The target was an ABM domain-containing protein from Sistotremastrum.

Target sequence: MSASPKKIGGRFTLVAKIIAKAGKEQDVAKYLNAVRLSAISDKEPNCYTYRVNQFQNTFVIFEEYENPEALKFHSQQPDFQAWSKQIPNLVEGTPEVHFFKEQTSKL

Starting minibinder sequence: NPFQNPNLSPAQQAALLKRVKRVIKRLKRSAAENAGSPANEKVFLFLARKLSGLSKELIAARAAGDKEAIRKTVQSILFELLIAHMFLPDDD

Structure prediction before any mutation:
């Protein structure tokens, strides 16, 4: 569960939880929206889903990638790096991150 | 647990710096193991450089006695360690 995406292998989903500092919700939303727009663009062809959900100071991000290489590439994008620099100013603690295989029984 | 709280004691800050040194070595080893995949190699080297820079920032902030710079830099280090952990093997 806490293993790296490399050990999961292949296509996977990621859920991130972020708690914004009081009064910083709109700033967090702004930075995460920039990350989302990059992720769903043709710059990241192997990111299949990037959905930012918000309730009060809590943000939950649902992401899907073709493979761990796609996540590594995502982490290199300018908008991701800009967001990462703001975390000490905007976020309580560190983001919580969990990795999954999608349950995909077609039968 | 203590590494999710950016308000670390001086002893905990020193321990974090030692932890960062070990993680940098692991990242450089992983980069070498991924030399046949330039995109993967670059990610590991980038993380190693970023953690090295943050380590220097923490050292400078401690020497200056700048409590807010210490807190912010520790939080950045903890985030980058989370990123590194996503890509490194489970053994710290």
């Amino acid at each position: 569960m806490s293993a790296s995406p490399k050990k999961i292998g292949g296509r996977f989903t990621l859920v991130a939880k972020i708690i914004a500092k009081a009064g910083k919700e709109q700033d967090v939303a702004k930075y995460l929206n920039a990350v989302r727009l990059s992720a769903i663009s043709d710059k990241e062809p192997n990111c299949y889903t990037y959905r930012v959900n918000q309730f009060q100071n809590t943000f939950v991000i649902f992401e899907e990638y073709e493979n761990p290489e796609a996540l590594k590439f995502h982490s290199q994008q300018p908008d991701f790096q800009a967001w990462s620099k703001q975390i000490p100013n905007l976020v309580e603690g560190t983001p919580e991150v969990h990795f999954f295989k999608e349950q995909t029984s077609k039968l | 647990n203590p590494f999710q709280n950016p308000n670390l004691s001086p002893a905990q800050q020193a321990a974090l710096l030692k932890r960062v040194k070990r993680v940098i070595k692991r990242l450089k080893r992983s980069a070498a193991e991924n030399a046949g995949s330039p995109a993967n190699e670059k990610v590991f080297l980038f993380l190693a450089r970023k953690l090295s820079g943050l380590s220097k920032e923490l050292i400078a902030a401690r020497a200056a006695g700048d409590k807010e710079a210490i807190r912010k830099t520790v939080q950045s280090i903890l985030f980058e360690l989370l990123i590194a952990h996503m890509f490194l093997p489970d053994d710290d």

All structures, and the effects of all sequence changes, came from computer prediction rather than measurement.

The first trial made Val43Ala in the binder's second helix and was predicted to be helpful. Valine had rested against target Gln76, whereas alanine met target Lys72. Alanine suits a helix better than the beta-branched valine does, which may have let this segment settle more comfortably. The variant became the running best.

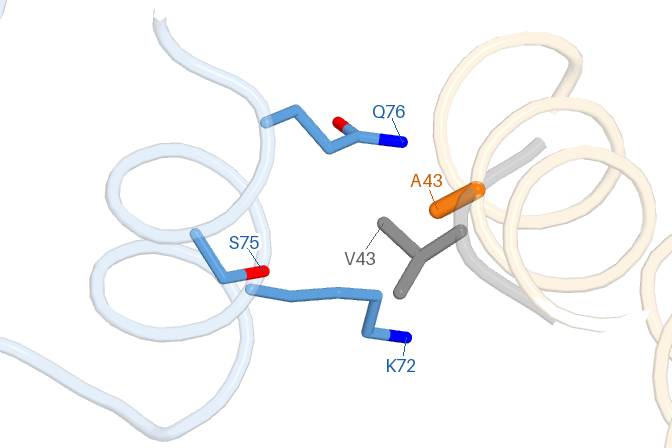
Val43Ala near target Lys72, Ser75 and Gln76, with the old side chain gray, the new one orange and target residues blue. The close-ups each come from a single predicted structure, whose polar contacts are dashed; only those that persist from model to model count as bonds in the text.

Trial 2, Gln4Asn in the binder's N-terminal loop, was predicted to be harmless. Glutamine had grazed target Gly93, and the shorter amide grazed Gly93 and Thr94. With so little contact either way, there was probably little at stake. The running best kept glutamine.

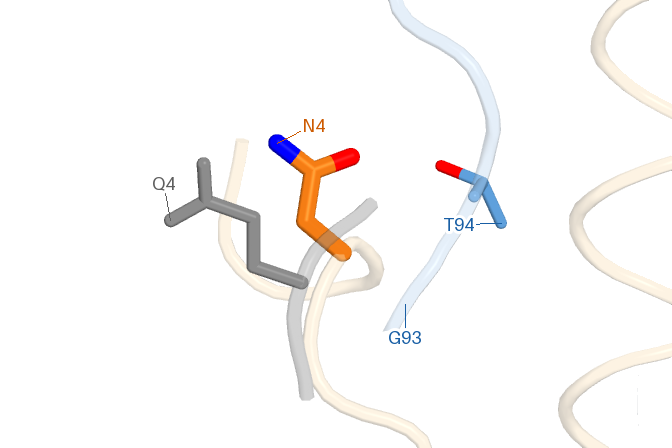
Gln4Asn beside target Gly93 and Thr94.

Trial 3 combined Lys42Leu, Gln75Leu, Glu80Val and Leu82Arg, for a large predicted loss. The variant could not be placed reliably on the target. Of the four binder residues, Gln75 had been the most engaged, hydrogen-bonding to the backbone of target Val91 and Gly93. Leucine cannot do that, although any of the mutations could have contributed.

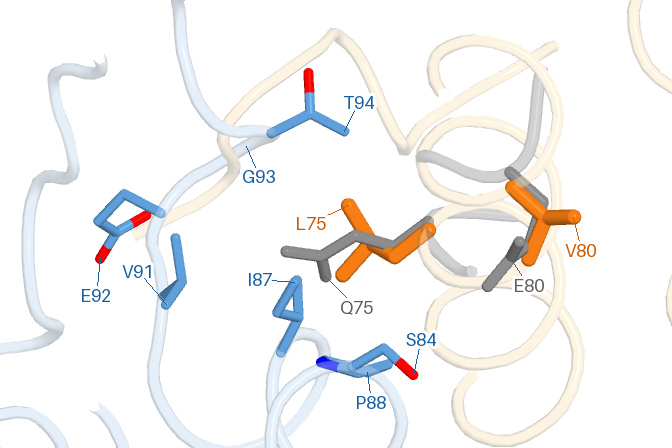
Gln75Leu and Glu80Val laid onto the earlier pose, near target Ser84, Ile87, Pro88, Val91 and Gly93.

In trial 4, Phe3Ser, Phe46Ser, Ser76Val and Met86Arg together were predicted to impair binding severely, leaving the binder's position uncertain. Binder Phe46 had lain against target Gln76 and Gln81, and binder Met86 against target Val97 and Phe99. Removing a ring and bringing a charge to a hydrophobic patch were both plausible causes.

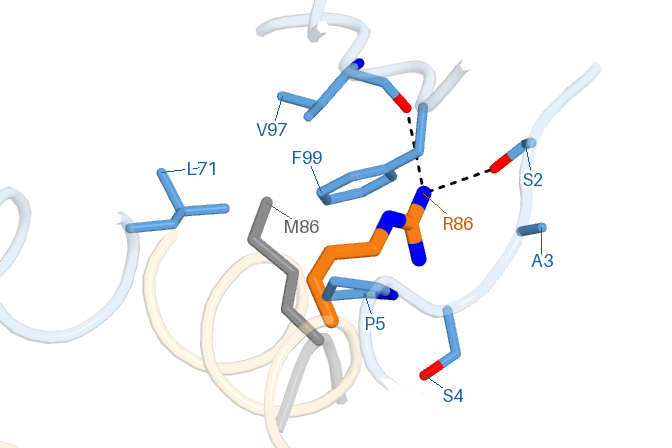
Met86Arg near target Ser4, Pro5, Val97 and Phe99.

Trial 5 made Phe79Met in the binder's third helix, and the predicted effect was strongly negative. The ring had nestled among target Phe80, Ser84, Ile87 and Pro95, while methionine reached only Ile87 and Pro95. Hydrophobicity alone seemed insufficient here: a thin, flexible chain could not replace a broad aromatic face.

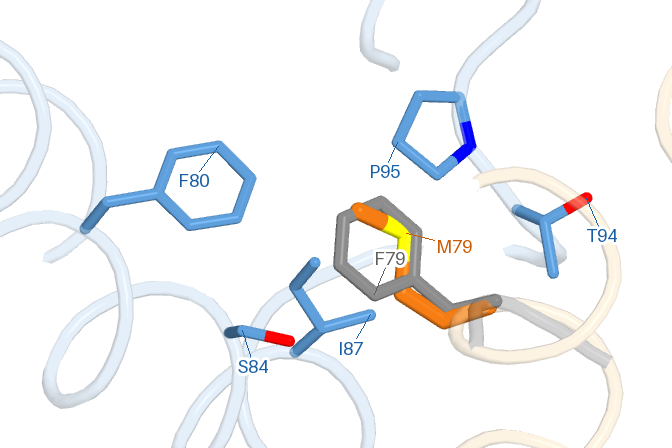
Phe79Met among target Phe80, Ser84, Ile87 and Pro95.

Phe3Val, Gln4Arg, Phe46Leu and Asp90Pro made up trial 6 and were predicted to be very harmful. No dependable complex emerged. The set removed both the ring of binder Phe46 and the salt bridge from binder Asp90 to target Lys7, but the cost could not be divided among the mutations.

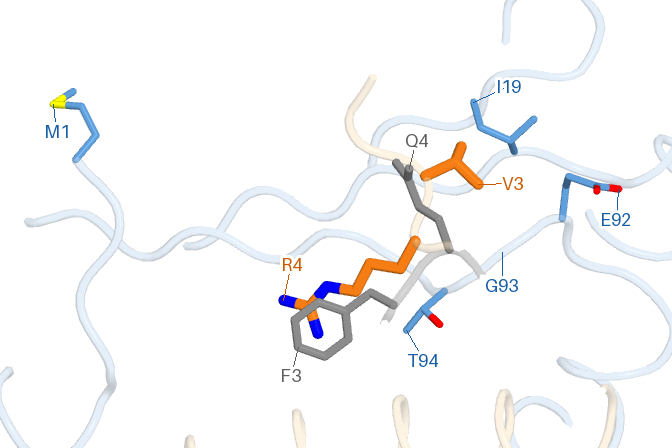
Gln4Arg and Phe3Val near target Met1, Glu92, Gly93 and Thr94.

Trial 7 introduced Phe46Trp, Ile83Phe, Phe87Tyr and Asp90Glu, with a heavy predicted loss and no trustworthy binding geometry. Each mutation preserved the general chemistry but enlarged a contacting side chain. Binder Ile83 had touched target Phe80, and binder Phe87 had touched target Leu71 and Lys72, so the combined bulk may have crowded a close fit.

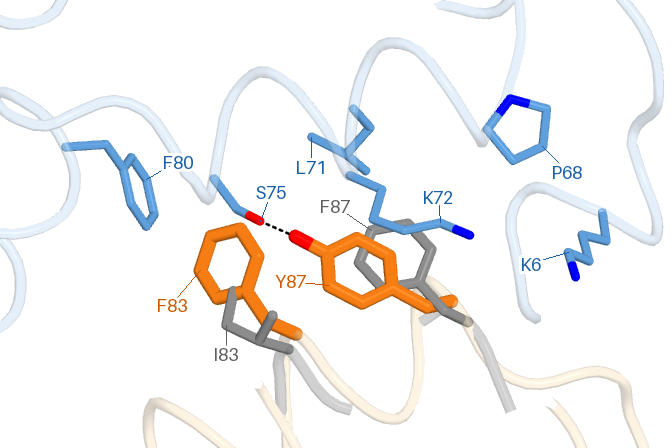
Phe87Tyr and Ile83Phe near target Pro68, Leu71, Lys72 and Phe80.

Leu81Met, in trial 8, had an essentially neutral predicted effect. Neither side chain made a consistent contact with the target, and one hydrophobic residue apparently served as well as the other. Leucine stayed.

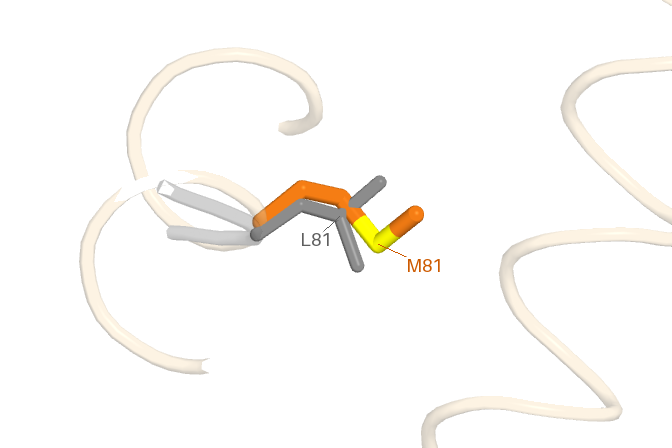
Leu81Met, with no target residue close enough to be drawn.

Trial 9 tested Asn40Leu in the binder's second helix and was predicted to be very harmful. Asparagine had hydrogen-bonded to target Lys72, whereas leucine only brushed Glu69 and Lys72. These charged neighbours probably needed a polar partner, which a hydrocarbon side chain could not supply.

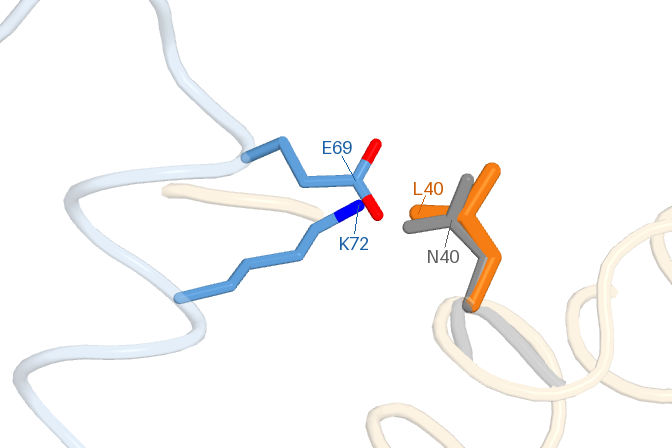
Asn40Leu beside target Glu69 and Lys72.

Trial 10 brought together Gln4Asn, Ser37Lys, Ser76Leu and Leu78Gln, and the predicted effect was positive. Binder Ser76 had scarcely reached target Pro88, but leucine lay against both Lys85 and Pro88. A proline ring and the carbon chain of a lysine offer useful nonpolar surface, making this a plausible source of the gain, though it was not isolated. Binder position 37 remained without steady contact, and positions 4 and 78 touched only lightly. Elsewhere, binder Leu82 gained contact with target Pro95, and binder Asn40 exchanged its hydrogen bond to target Lys72 for one to Glu69. All four mutations entered the running best.

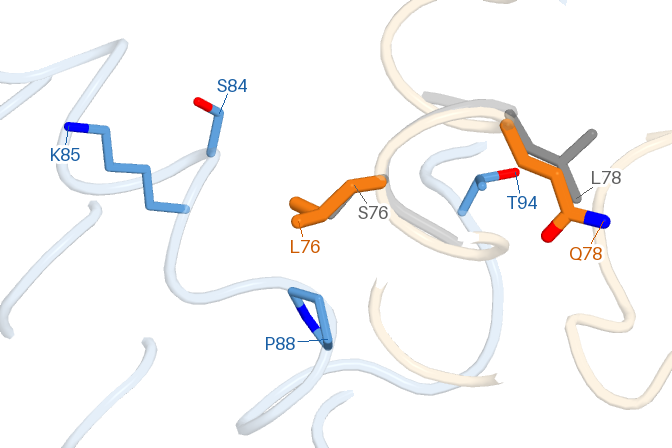
Ser76Leu and Leu78Gln near target Ser84, Lys85, Pro88 and Thr94.

In trial 11, Asn1Tyr, Arg71Lys, Lys72Leu and Leu76Lys gave a large predicted loss, and the binder no longer had a reliable placement. Binder Arg71, Lys72 and Leu76 had all contacted target Pro88, and binder Lys72 had also hydrogen-bonded to target Asn89. Disturbing this cluster, while placing a positive charge near target Lys85, may have been too much at once.

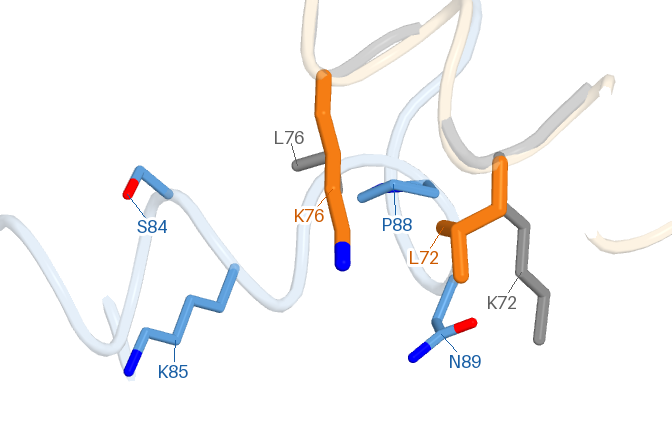
Leu76Lys and Lys72Leu laid onto the earlier pose, near target Lys85, Pro88 and Asn89.

Trial 12, Lys42His, was predicted to make little difference. Both side chains merely skimmed target Gln76, as expected at the rim of an interface. The mutation was not kept.

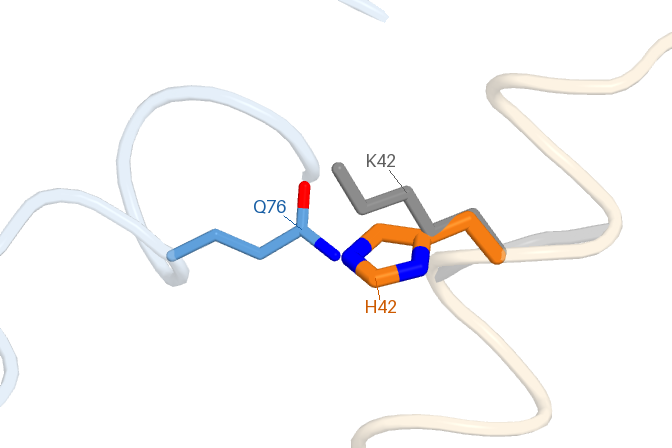
Lys42His beside target Gln76.

Asn40Thr, Ala43Phe, Leu76Ser and Glu80Gln, combined in trial 13, were predicted to be harmless overall. Threonine preserved the hydrogen bond to target Glu69, and phenylalanine reached target Gln76 as well as Lys72. Serine, however, gave up most of leucine's contact with target Lys85 and Pro88, while binder position 80 stayed peripheral. Gains and losses may have cancelled, and the running best was unchanged.

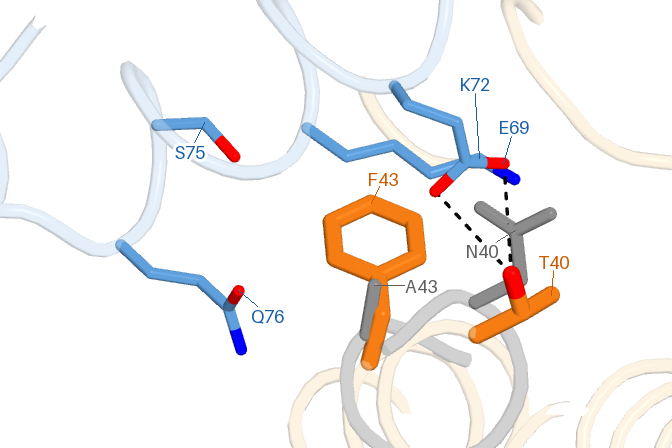
Ala43Phe and Asn40Thr near target Glu69, Lys72, Ser75 and Gln76.

Trial 14 made Leu82Lys, which was predicted to impair binding. Leucine had rested on target Pro95; lysine instead hydrogen-bonded to target Thr94 and the backbone of Pro95. New hydrogen bonds need not be a net benefit, and these perhaps failed to repay the cost of drawing a charge out of water and losing a hydrophobic contact.

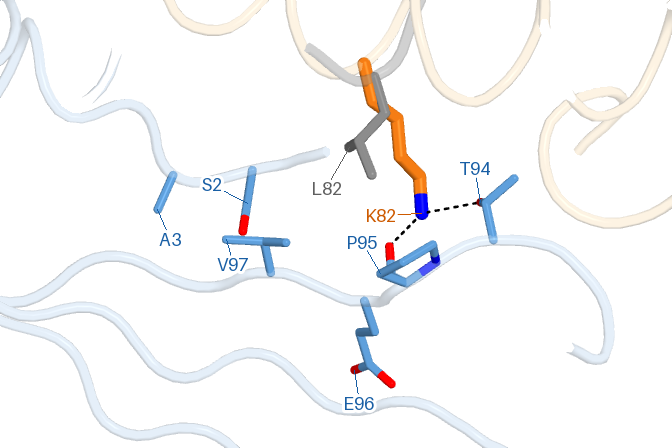
Leu82Lys near target Thr94, Pro95 and Val97.

The predicted effect of Glu80Lys, in trial 15, was negative. Glutamate had grazed target Ser84, and lysine grazed Gln81 and Ser84, which explained little. However, binder Lys50 lost its hydrogen bond to target Gln81, so the charge reversal may have acted indirectly by displacing another lysine.

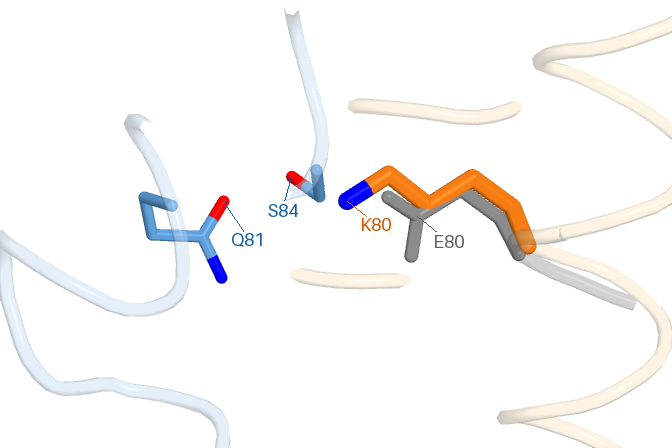
Glu80Lys beside target Gln81 and Ser84.

Trial 16 tried Leu82Met, with no appreciable predicted change. The contact shifted from target Pro95 to Thr94 and Val97. Set beside the lysine result, this suggested that the position accepted different nonpolar shapes more readily than a charge. Leucine was retained.

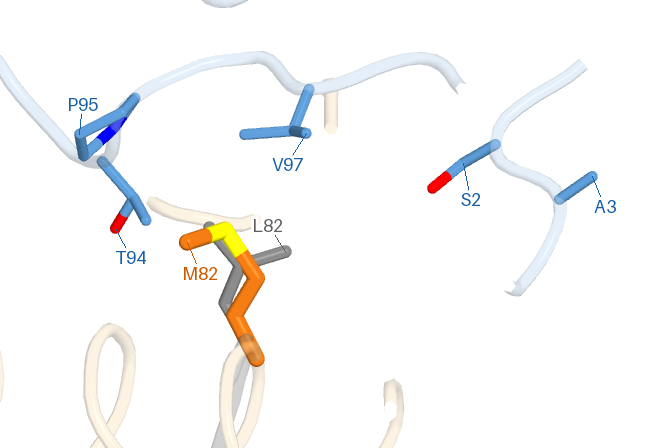
Leu82Met near target Thr94, Pro95 and Val97.

Trial 17 made Gln75Leu alone and produced a large predicted loss. Leucine still touched target Pro88 and Gly93, but lost contact with Ile87 and the hydrogen bonds to the backbone of Val91 and Gly93. Backbone groups in a loop often lack partners within their own protein, and the glutamine amide had apparently supplied one. This mutation could by itself have explained much of the loss in trial 3.

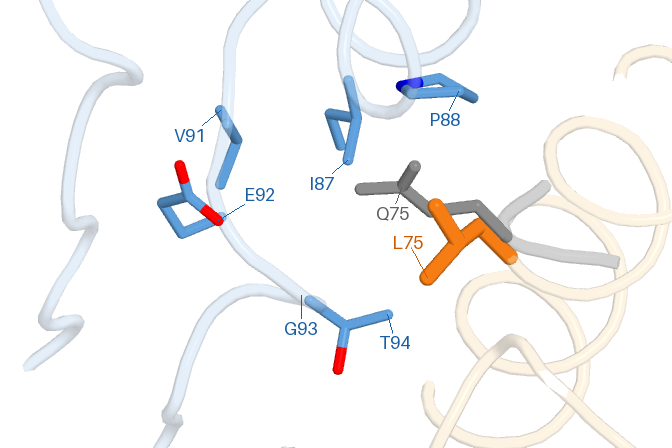
Gln75Leu among target Ile87, Pro88, Val91 and Gly93.

Pro89Asp, in trial 18, was predicted to be harmless. Proline had made no lasting contact, while aspartate formed a salt bridge with target Lys6. Exposed ion pairs compete with water and often add little, which may be why this one brought no clear benefit. It was not carried forward.

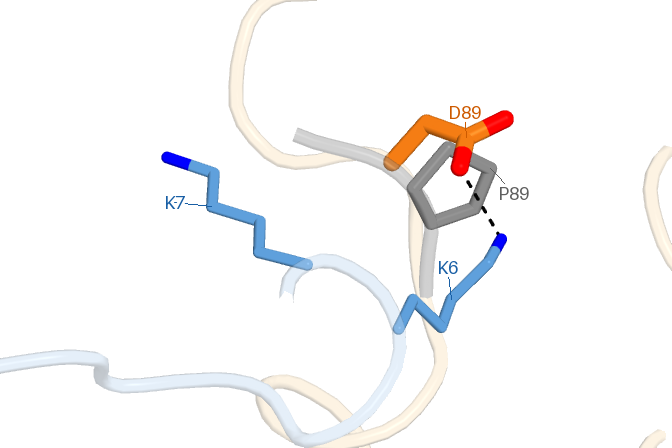
Pro89Asp beside target Lys6 and Lys7.

Trial 19 made Ala43Phe alone, for a predicted gain. Alanine had touched target Lys72, and the ring spanned both Lys72 and Gln76. Binder Asn40 also regained its hydrogen bond to target Lys72, and binder Phe87 reached target Pro68. Since both alanine and phenylalanine improved on what they replaced, valine's drawback was probably its branched shape or its failure to reach Lys72, rather than its size. The mutation joined the running best.

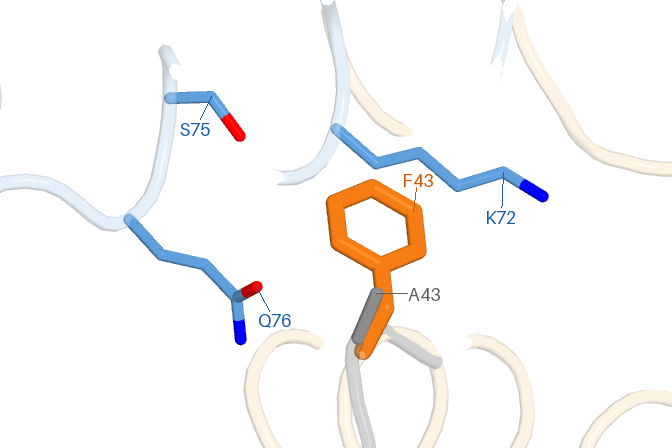
Ala43Phe near target Lys72, Ser75 and Gln76.

That variant was the best overall, with a confidently modelled interface and a large predicted gain over the start. It carried Gln4Asn, Ser37Lys, Val43Phe, Ser76Leu and Leu78Gln.

Final sequence: NPFNNPNLSPAQQAALLKRVKRVIKRLKRSAAENAGKPANEKFFLFLARKLSGLSKELIAARAAGDKEAIRKTVQLIQFELLIAHMFLPDDD

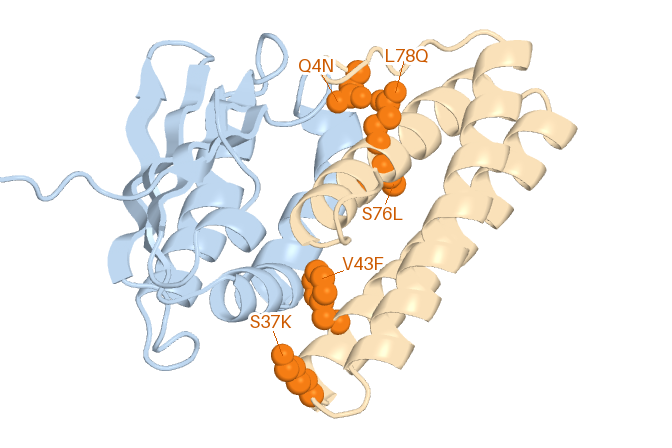
The final complex, with the target pale blue, the binder pale orange and the side chains that differ from the start as orange spheres.

The predictions favored an interface built around the binder's third helix, with an aromatic ring at position 79 against target Phe80 and its neighbours, and glutamine at 75 bonding to the target's loop backbone. On the second helix, they favored a hydrogen-bonding side chain at 40 and phenylalanine at 43 across target Lys72 and Gln76. Binder position 82 did best with leucine or methionine, and leucine at 76 was probably useful against target Lys85 and Pro88. Binder Phe46, Arg71, Lys72, Ile83, Met86, Phe87 and Asp90 supplied further modelled contacts, but were changed only in groups, so their individual needs remained uncertain.

The predictions argued against leucine at binder positions 40 and 75, methionine at 79, lysine at 80 or 82, and enlarging several contacting side chains together. They favored covering the target's nonpolar surfaces with well-fitting side chains while preserving the polar anchors, and offered little reward for an extra salt bridge at the edge.